# A helical minibinder against a DUF5655 domain-containing protein

The target, a DUF5655 domain-containing protein from Bacteroidota: MDYIAENPRIAHFFAGKSDITKSLFNHFIAEYYKIGHLHLVPTKTMIALATTGDDGPRIAWVSQLGKNFVHVVFPFRQLYPDNLCFTKMGQVPGSNQYNHHFRMYNPEDVNAEVKKFMKLAYKELG

The starting binder, 80 residues long: GFEGLSDKELIKMADKALEEALKVPESDPIKLLDKMLMFEQFLEAVKDEKSRKIIDAKLDIVEEKEKKMKEKMGDDDDNQ

Backbone model:
């Protein structure tokens, strides 16, 4: 499915982006919809993934659309250091939020481990 | 993660993240993006929409800095 065409509010983020990057985004969102329903909420520079509506809990952030990658951040309430899939993890200062960074270069990067964390974010943050 | 933080506290944290982002050297685009992410996460948690819009306008300056850094870096090819 083309979630960019289905969500015109986010279309401007994809201006000038490659077909590869658009395809990666659509694949990631498609995999997330197998877990549960999402709202793709534009912020000033990013796409927030929310449950229960546009004002609902943010379970992930598409923080960067690169030339051949999509960067996703999961705002977990604790650190999950035993993993292979996160390129960076760290506490947001002054808060109980631990940003976990996933960078997707290929559809296969959304593997069983990543899907586990996608489900965890949906359950625990949504 | 921002449970127990008032709008005033979130705005202060967002302002701090923005100030830090503006000080990030052009040689460190990862740190810039990290501070911009934190800024947006704090701002999105602010409940008062008028306050949110005032701070959101400050983000334009940081976006211009990010754009310049990305043009030099080739859209994060070298940032992992």
């Amino acid at each position: 499915m083309d979630y960019i065409a289905e969500n015109p509010r986010i279309a401007h983020f994809f201006a000038g982006k490659s077909d590869i990057t658009k395809s990666l985004f659509n694949h990631f969102i498609a995999e997330y919809y197998k877990i549960g329903h999402l709202h793709l909420v534009p912020t000033k520079t990013m796409i927030a993934l929310a449950t229960t509506g546009d004002d609902g809990p943010r379970i992930a952030w598409v923080s960067q659309l690169g030339k051949n990658f999509v960067h996703v951040v999961f705002p977990f309430r604790q650190l999950y250091p035993d993993n292979l899939c996160f390129t960076k993890m760290g506490q947001v200062p002054g808060s109980n939020q631990y940003n976990h960074h996933f960078r997707m270069y290929n559809p296969e990067d959304v593997n069983a481990e990543v899907k586990k964390f996608m489900k965890l974010a949906y359950k625990e943050l949504g | 993660g921002f449970e127990g933080l008032s709008d005033k506290e979130l705005i202060k944290m967002a302002d701090k993240a923005l100030e830090e982002a503006l000080k990030v050297p052009e040689s460190d685009p990862i740190k810039l993006l990290d501070k911009m992410l934190m800024f947006e996460q704090f701002l999105e948690a602010v409940k008062d929409e008028k306050s949110r819009k005032i701070i959101d306008a400050k983000l334009d300056i940081v976006e211009e800095k990010e754009k310049k850094m990305k043009e030099k870096m080739g859209d994060d090819d070298d940032n992992q």

The site spanned a face of the target's strands and the neighbouring loops. Binder helix 2 lay across it, with L37 on target M46 and V73, E40 hydrogen-bonded to target T43 and T45, and E44 paired with target R58. Helix 3 met target K44, and the binder's N-terminus reached the target segment from V92 to Q97.

All structures and outcomes described here were computed, and none was measured in an experiment. Each round applied one or more swaps to the parent sequence, the best design up to that point.

## The edge of the site at target K44 and R58

Round 1 made the swap L59→F, and predicted binding was about the same. The leucine in helix 3 had rested against target K44, and the larger phenylalanine also reached target T45. Nearby, binder D56 lost its backbone hydrogen bond to that lysine and E63 stopped packing against it. The ring appeared to trade contacts with its neighbours, and L59 was kept.

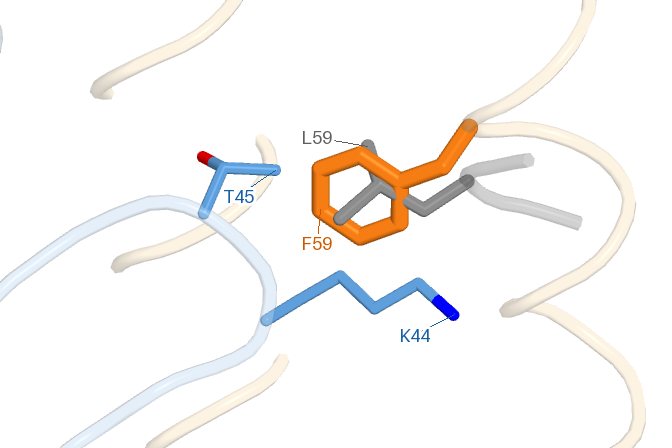
L59→F beside target K44 and T45, with the old side chain in gray, the new one in orange and target residues in blue. In every panel, a dashed line is a polar contact in that particular model; the discussion ignores those that don't recur across predictions.

In round 2, the E44→K variant was predicted to bind far more tightly and became the parent sequence. The glutamate in helix 2 had formed a salt bridge with target R58 and packed on target T43 and W61. The lysine instead hydrogen-bonded to the backbone of target D55 and lay close to R58, a like charge. That local exchange hardly explained the gain, but the whole binder also shifted. Its N-terminal G1 and F2 gave up contacts with target N96, Q97 and V92, while D28 formed a salt bridge with target K88 and I30 settled on target H71 and K88. The benefit probably came from this new seating.

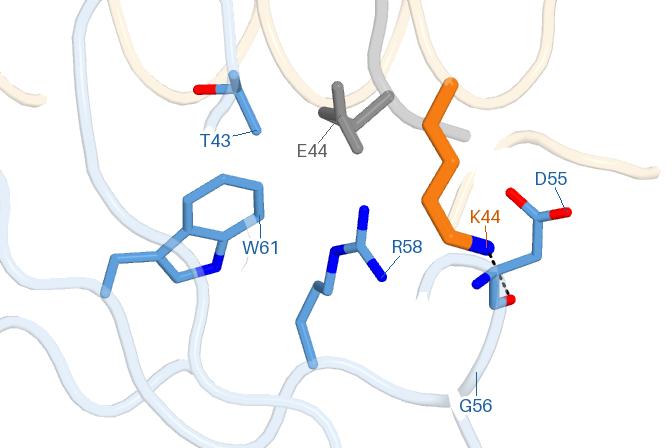
E44→K with target T43, D55, R58 and W61.

Round 3 combined S6→T/S27→T/K44→E/D56→S, and the result was predicted to bind more tightly again. Binder position 44, a glutamate once more, regained its salt bridge with target R58 and its contact with W61, while the new contacts of D28 and I30 persisted. In helix 3, S56 replaced the aspartate's salt bridge to target K44 with a hydrogen bond, and binder L43 came to pack on the same lysine. Neither threonine contacted the target steadily. Restoring an opposite charge beside R58 within the new pose plausibly helped, although no swap was tested alone. This design became the parent sequence.

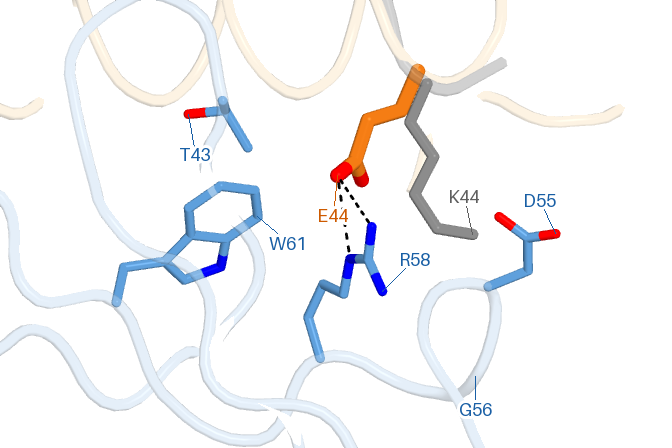
K44→E with target T43, D55, R58 and W61.

## Helix 2 and its flanking contacts

Predicted binding was weaker in round 4, with L37→I/E40→D/E44→D/D78→E. Binder E40 had hydrogen-bonded to the side chains of target T43 and T45 and the backbone of K44 and T45. Aspartate, one carbon shorter, kept the bond to T43 and found one to W61, but lost the rest. Binder D44 still paired with target R58 but no longer packed on W61. I37 had the same partners as the leucine, and E78 in the tail had no steady contact. Lost reach at position 40 was a likely cause, though not an isolated one. The swaps were dropped.

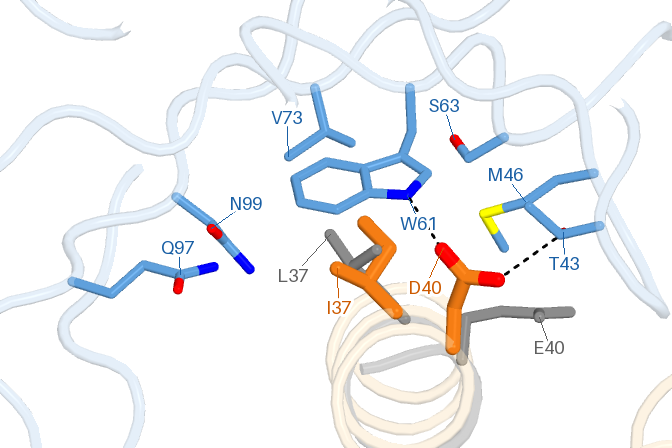
E40→D and L37→I among target T43, M46, W61 and V73.

The single swap of round 5, I30→V, left predicted binding essentially unchanged. At the start of helix 2, valine packed on target H71, K88 and H101 just as isoleucine had, so the extra carbon seemed dispensable. The parent sequence kept I30.

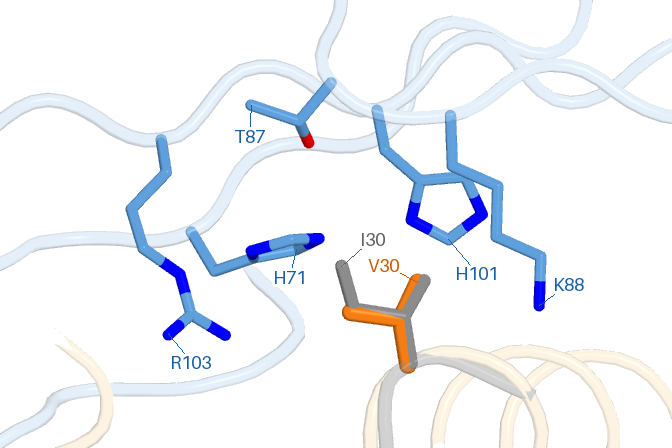
I30→V against target H71, K88 and H101.

Round 6 introduced D28→Y/L37→M/L59→W/D60→E, a variant predicted to bind far more weakly. Binder D28 had formed a salt bridge with target K88, and D60 with target K44, but neither replacement made a steady contact. M37 and W59 kept their predecessors' partners. The binder moved, with I30 leaving target K88 and both L43 and S56 losing interactions with target K44. Binder F2 returned to target V92 and S95, and D34 paired with K88, as in the starting design. Losing charge pairs on both flanks may have destabilized the parent's pose, and the variant was discarded.

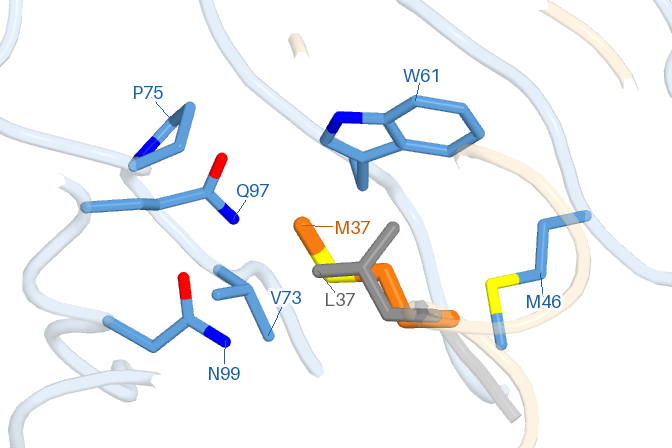
L37→M among target M46, W61 and V73.

## The chain ends and the middle of helix 2

Q80→I, in round 7, made no appreciable difference to predicted binding. The binder's C-terminal glutamine had only grazed target G16, and isoleucine found no steady partner. With little to gain or lose there, the swap was not kept.

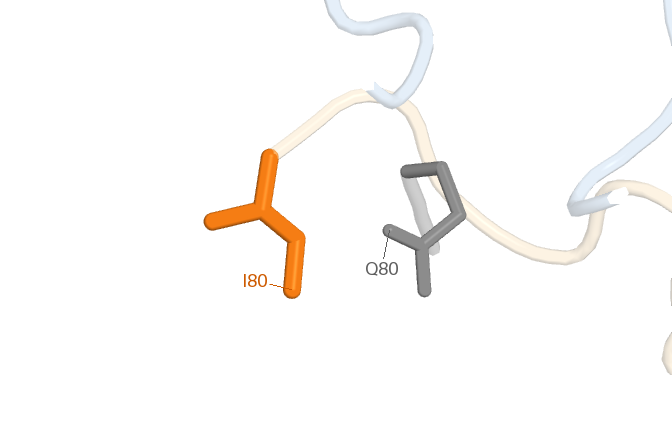
Q80→I, with the old binder laid onto the new pose and no target residue near enough to draw.

With F2→Y/K35→L/Q41→N/D60→L in round 8, the binder was predicted to bind much more weakly. Near the N-terminus, Y2 added a hydrogen bond to the backbone of target P93 and packed on S95, while L35 lost the lysine's marginal contact with P93. In helix 2, the shorter N41 kept the hydrogen bond to target Q97 but no longer packed on W61. L60 lay against target K44 but could not pair with its charge, and binder S56 lost its hydrogen bond to that lysine too. The losses at W61 and K44 presumably outweighed the tyrosine's gains, and the parent sequence was retained.

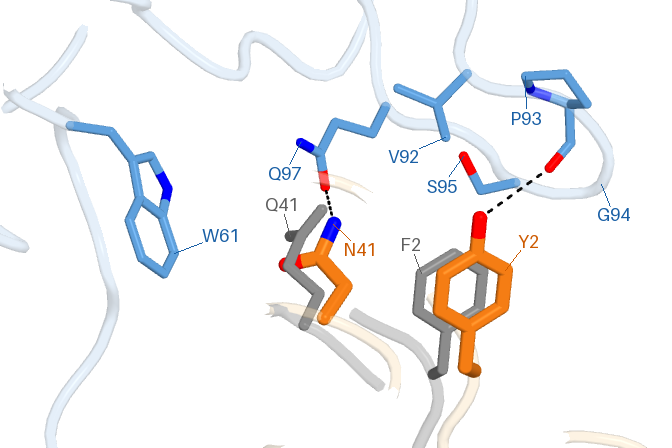
F2→Y and Q41→N near target W61, P93, S95 and Q97.

Round 9 tested D34→H/L37→I/D76→W/Q80→G, and predicted binding fell sharply. Binder D34 had hydrogen-bonded to target N99 and H101. Histidine kept the bond to N99 and packed on target G90, but lost the bond to H101 along with the negative charge. I37 again touched target M46, W61 and V73, although its branched shape may have fitted them less well. In the tail, W76 reached target Q64 and G80 had no steady contact. Either helix 2 swap could have contributed, and none of the set was carried forward.

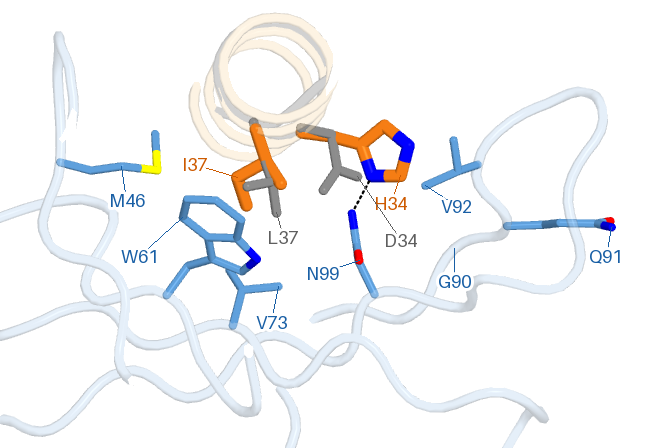
L37→I and D34→H with target M46, W61, V73, G90 and N99.

The round 10 variant, D34→N/L37→H/E44→K/L59→M, was also predicted to bind far more weakly and was set aside. It could not be placed on the target with confidence, so its contacts were unknown. It removed the charge at position 34, put a polar ring where L37 had met hydrophobic target residues, and gave up the salt bridge to target R58. E44→K had been favorable in round 2, so its effect either depended on the surrounding sequence or was overwhelmed here.

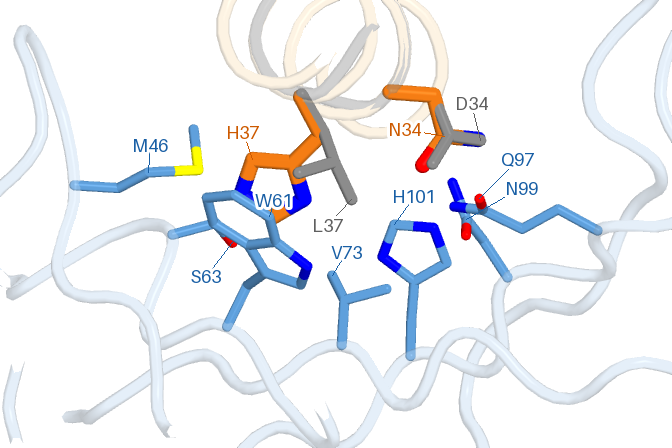
L37→H and D34→N near target M46, W61, V73, N99 and H101, with the variant laid onto the earlier design's pose.

In round 11, D34→E was predicted to bind about as tightly as the parent sequence. The longer acid lost the hydrogen bond to target N99 but kept the one to H101 and packed against that ring. Together with round 9, this suggested that the charge or the H101 bond mattered more than the N99 bond. D34 stayed.

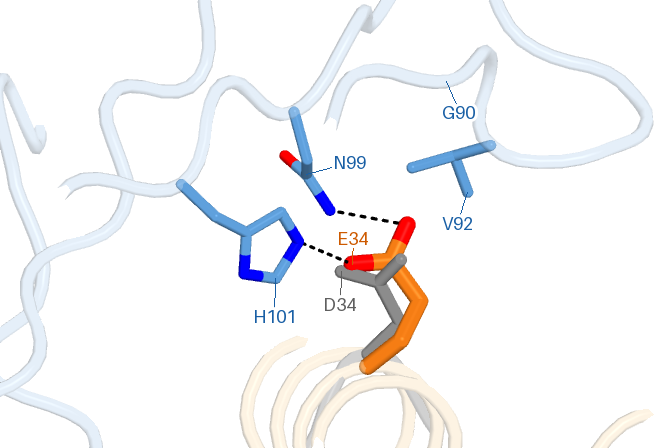
D34→E beside target N99 and H101.

Round 12 brought M36→R, with no clear change in predicted binding. The methionine in helix 2 had simply packed on target T45. Arginine hydrogen-bonded to that threonine and to the backbone of target T45 and S63, and also packed on M46. The added contacts gave no advantage, perhaps because ordering and desolvating a long, charged side chain offset them. The swap was not adopted.

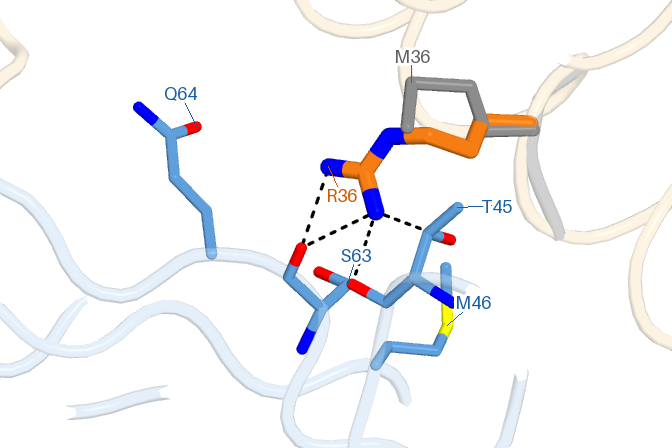
M36→R with target T45, M46 and S63.

## Helix 3, the loops and the periphery

For T6→S/K12→E/T27→S/S56→D, in round 13, the prediction was far weaker binding. Binder positions 6, 12 and 27 had no steady target contact before or after. D56 formed a salt bridge with target K44 in place of the serine's hydrogen bond and packing, yet the binder slid toward its starting pose. G1 and F2 returned to the target loop around V92 and N96, D28 lost target K88, and I30 left H71 and K88. The variant, which was rejected, amounted to the starting sequence plus K12→E. Aspartate at 56 may have favored the original seating, though round 2 showed that it could accompany the shifted pose when binder position 44 was lysine.

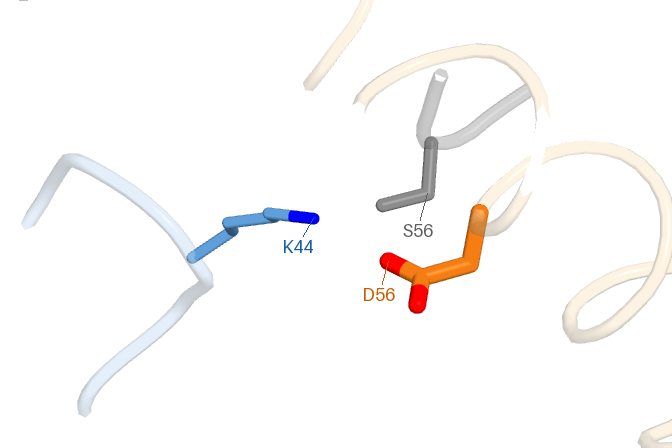
S56→D beside target K44.

Round 14, T6→S/T27→S/P29→A/A45→V, left predicted binding about level, and the parent sequence stood. None of these binder positions contacted the target steadily in either design. Because both threonines reverted without apparent cost, they were unlikely to explain rounds 3 and 13. That pointed indirectly to position 56, although K12→E was never tested separately.

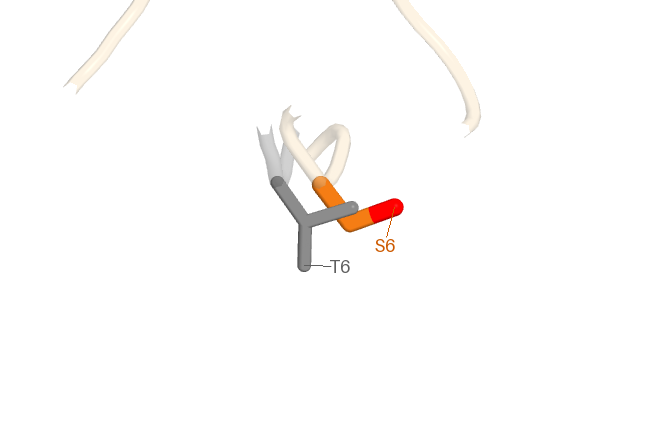
T6→S, with no target residue close enough to be shown.

The Q80→W variant of round 15 was predicted to bind neither more tightly nor more weakly. The terminal residue exchanged its faint contact with target G16 for a backbone hydrogen bond to target R103. Such a bond at a probably mobile chain end seemed to add little, and Q80 remained.

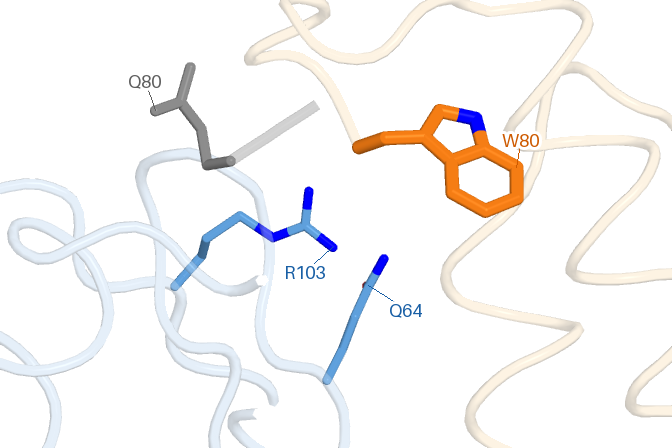
Q80→W near target Q64 and R103, with the old binder laid onto the new pose.

I30→M, in round 16, gave much the same predicted binding. Methionine covered target H71, K88 and H101 as isoleucine had, and extended to T87. As in round 5, the patch accepted a hydrophobic side chain of different shape without rewarding it, so I30 was retained.

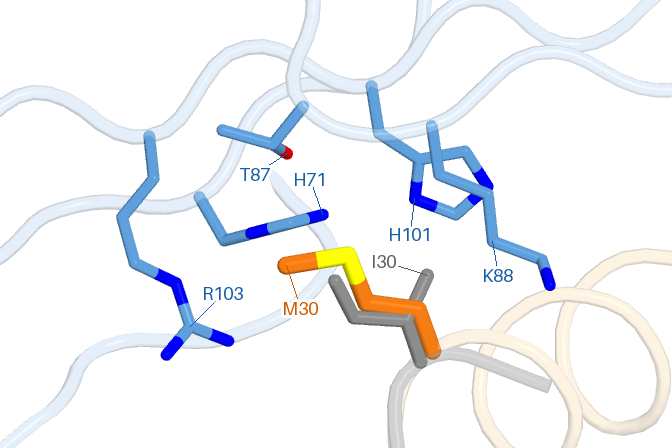
I30→M against target H71, T87, K88 and H101.

In round 17, K70→Q had little effect on predicted binding and was not kept. Both side chains at this helix 3 position only brushed target Q64, so the charge apparently contributed little.

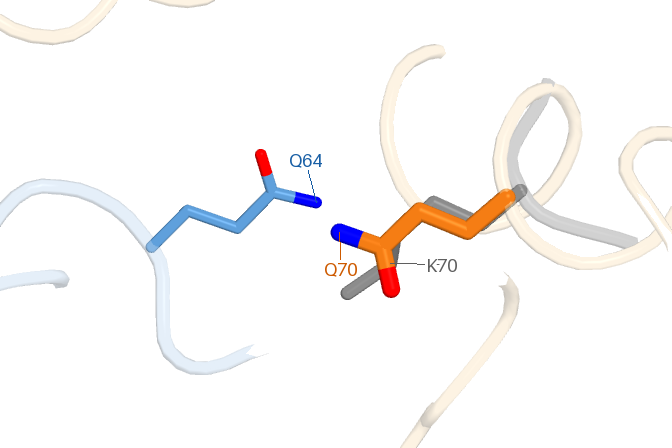
K70→Q near target Q64.

## What the target favors

The best design was that of round 3, which differed from the start by S6→T/S27→T/D56→S. It had a confidently modelled interface and was predicted to bind far more tightly than the starting binder.

Final sequence: GFEGLTDKELIKMADKALEEALKVPETDPIKLLDKMLMFEQFLEAVKDEKSRKIISAKLDIVEEKEKKMKEKMGDDDDNQ

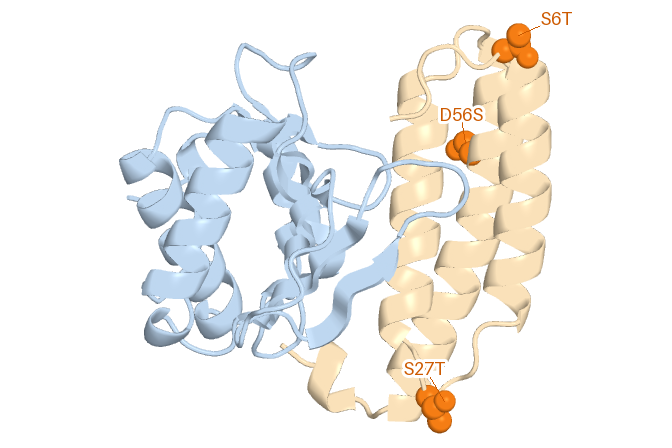
The final complex, with the target in pale blue, the binder in pale orange and the side chains that differ from the start as orange spheres.

The predictions favored a pose in which helix 2 carried the interface and its first turn rested on the target's strands. That end used an acid at binder position 28 for target K88, a hydrophobic residue at 30 (isoleucine, valine or methionine) for H71, K88 and H101, and an acid of either length at 34 for H101. In the middle, binder L37 lay on target M46, W61 and V73. Binder E40 reached the target's T43–T45 loop, Q41 spanned W61 and Q97, and E44 paired with R58. Around target K44, the favored arrangement was a small hydrogen-bonding serine at binder position 56, aspartate at 60, and packing from L43 and L59.

The predictions disfavored designs that shortened binder residues 40, 41 or 44, replaced L37, removed the acid at 28 or 34, or lost the D60 salt bridge. All of those changes came in groups, so their individual costs remained uncertain. Extra contacts from positions 36, 59 or the tail brought no predicted gain, and the variants that restored the N-terminus's hold on the target's V92–Q97 segment were predicted to bind much more weakly. Preserving the seating of helix 2 appeared to matter more than adding contacts around it.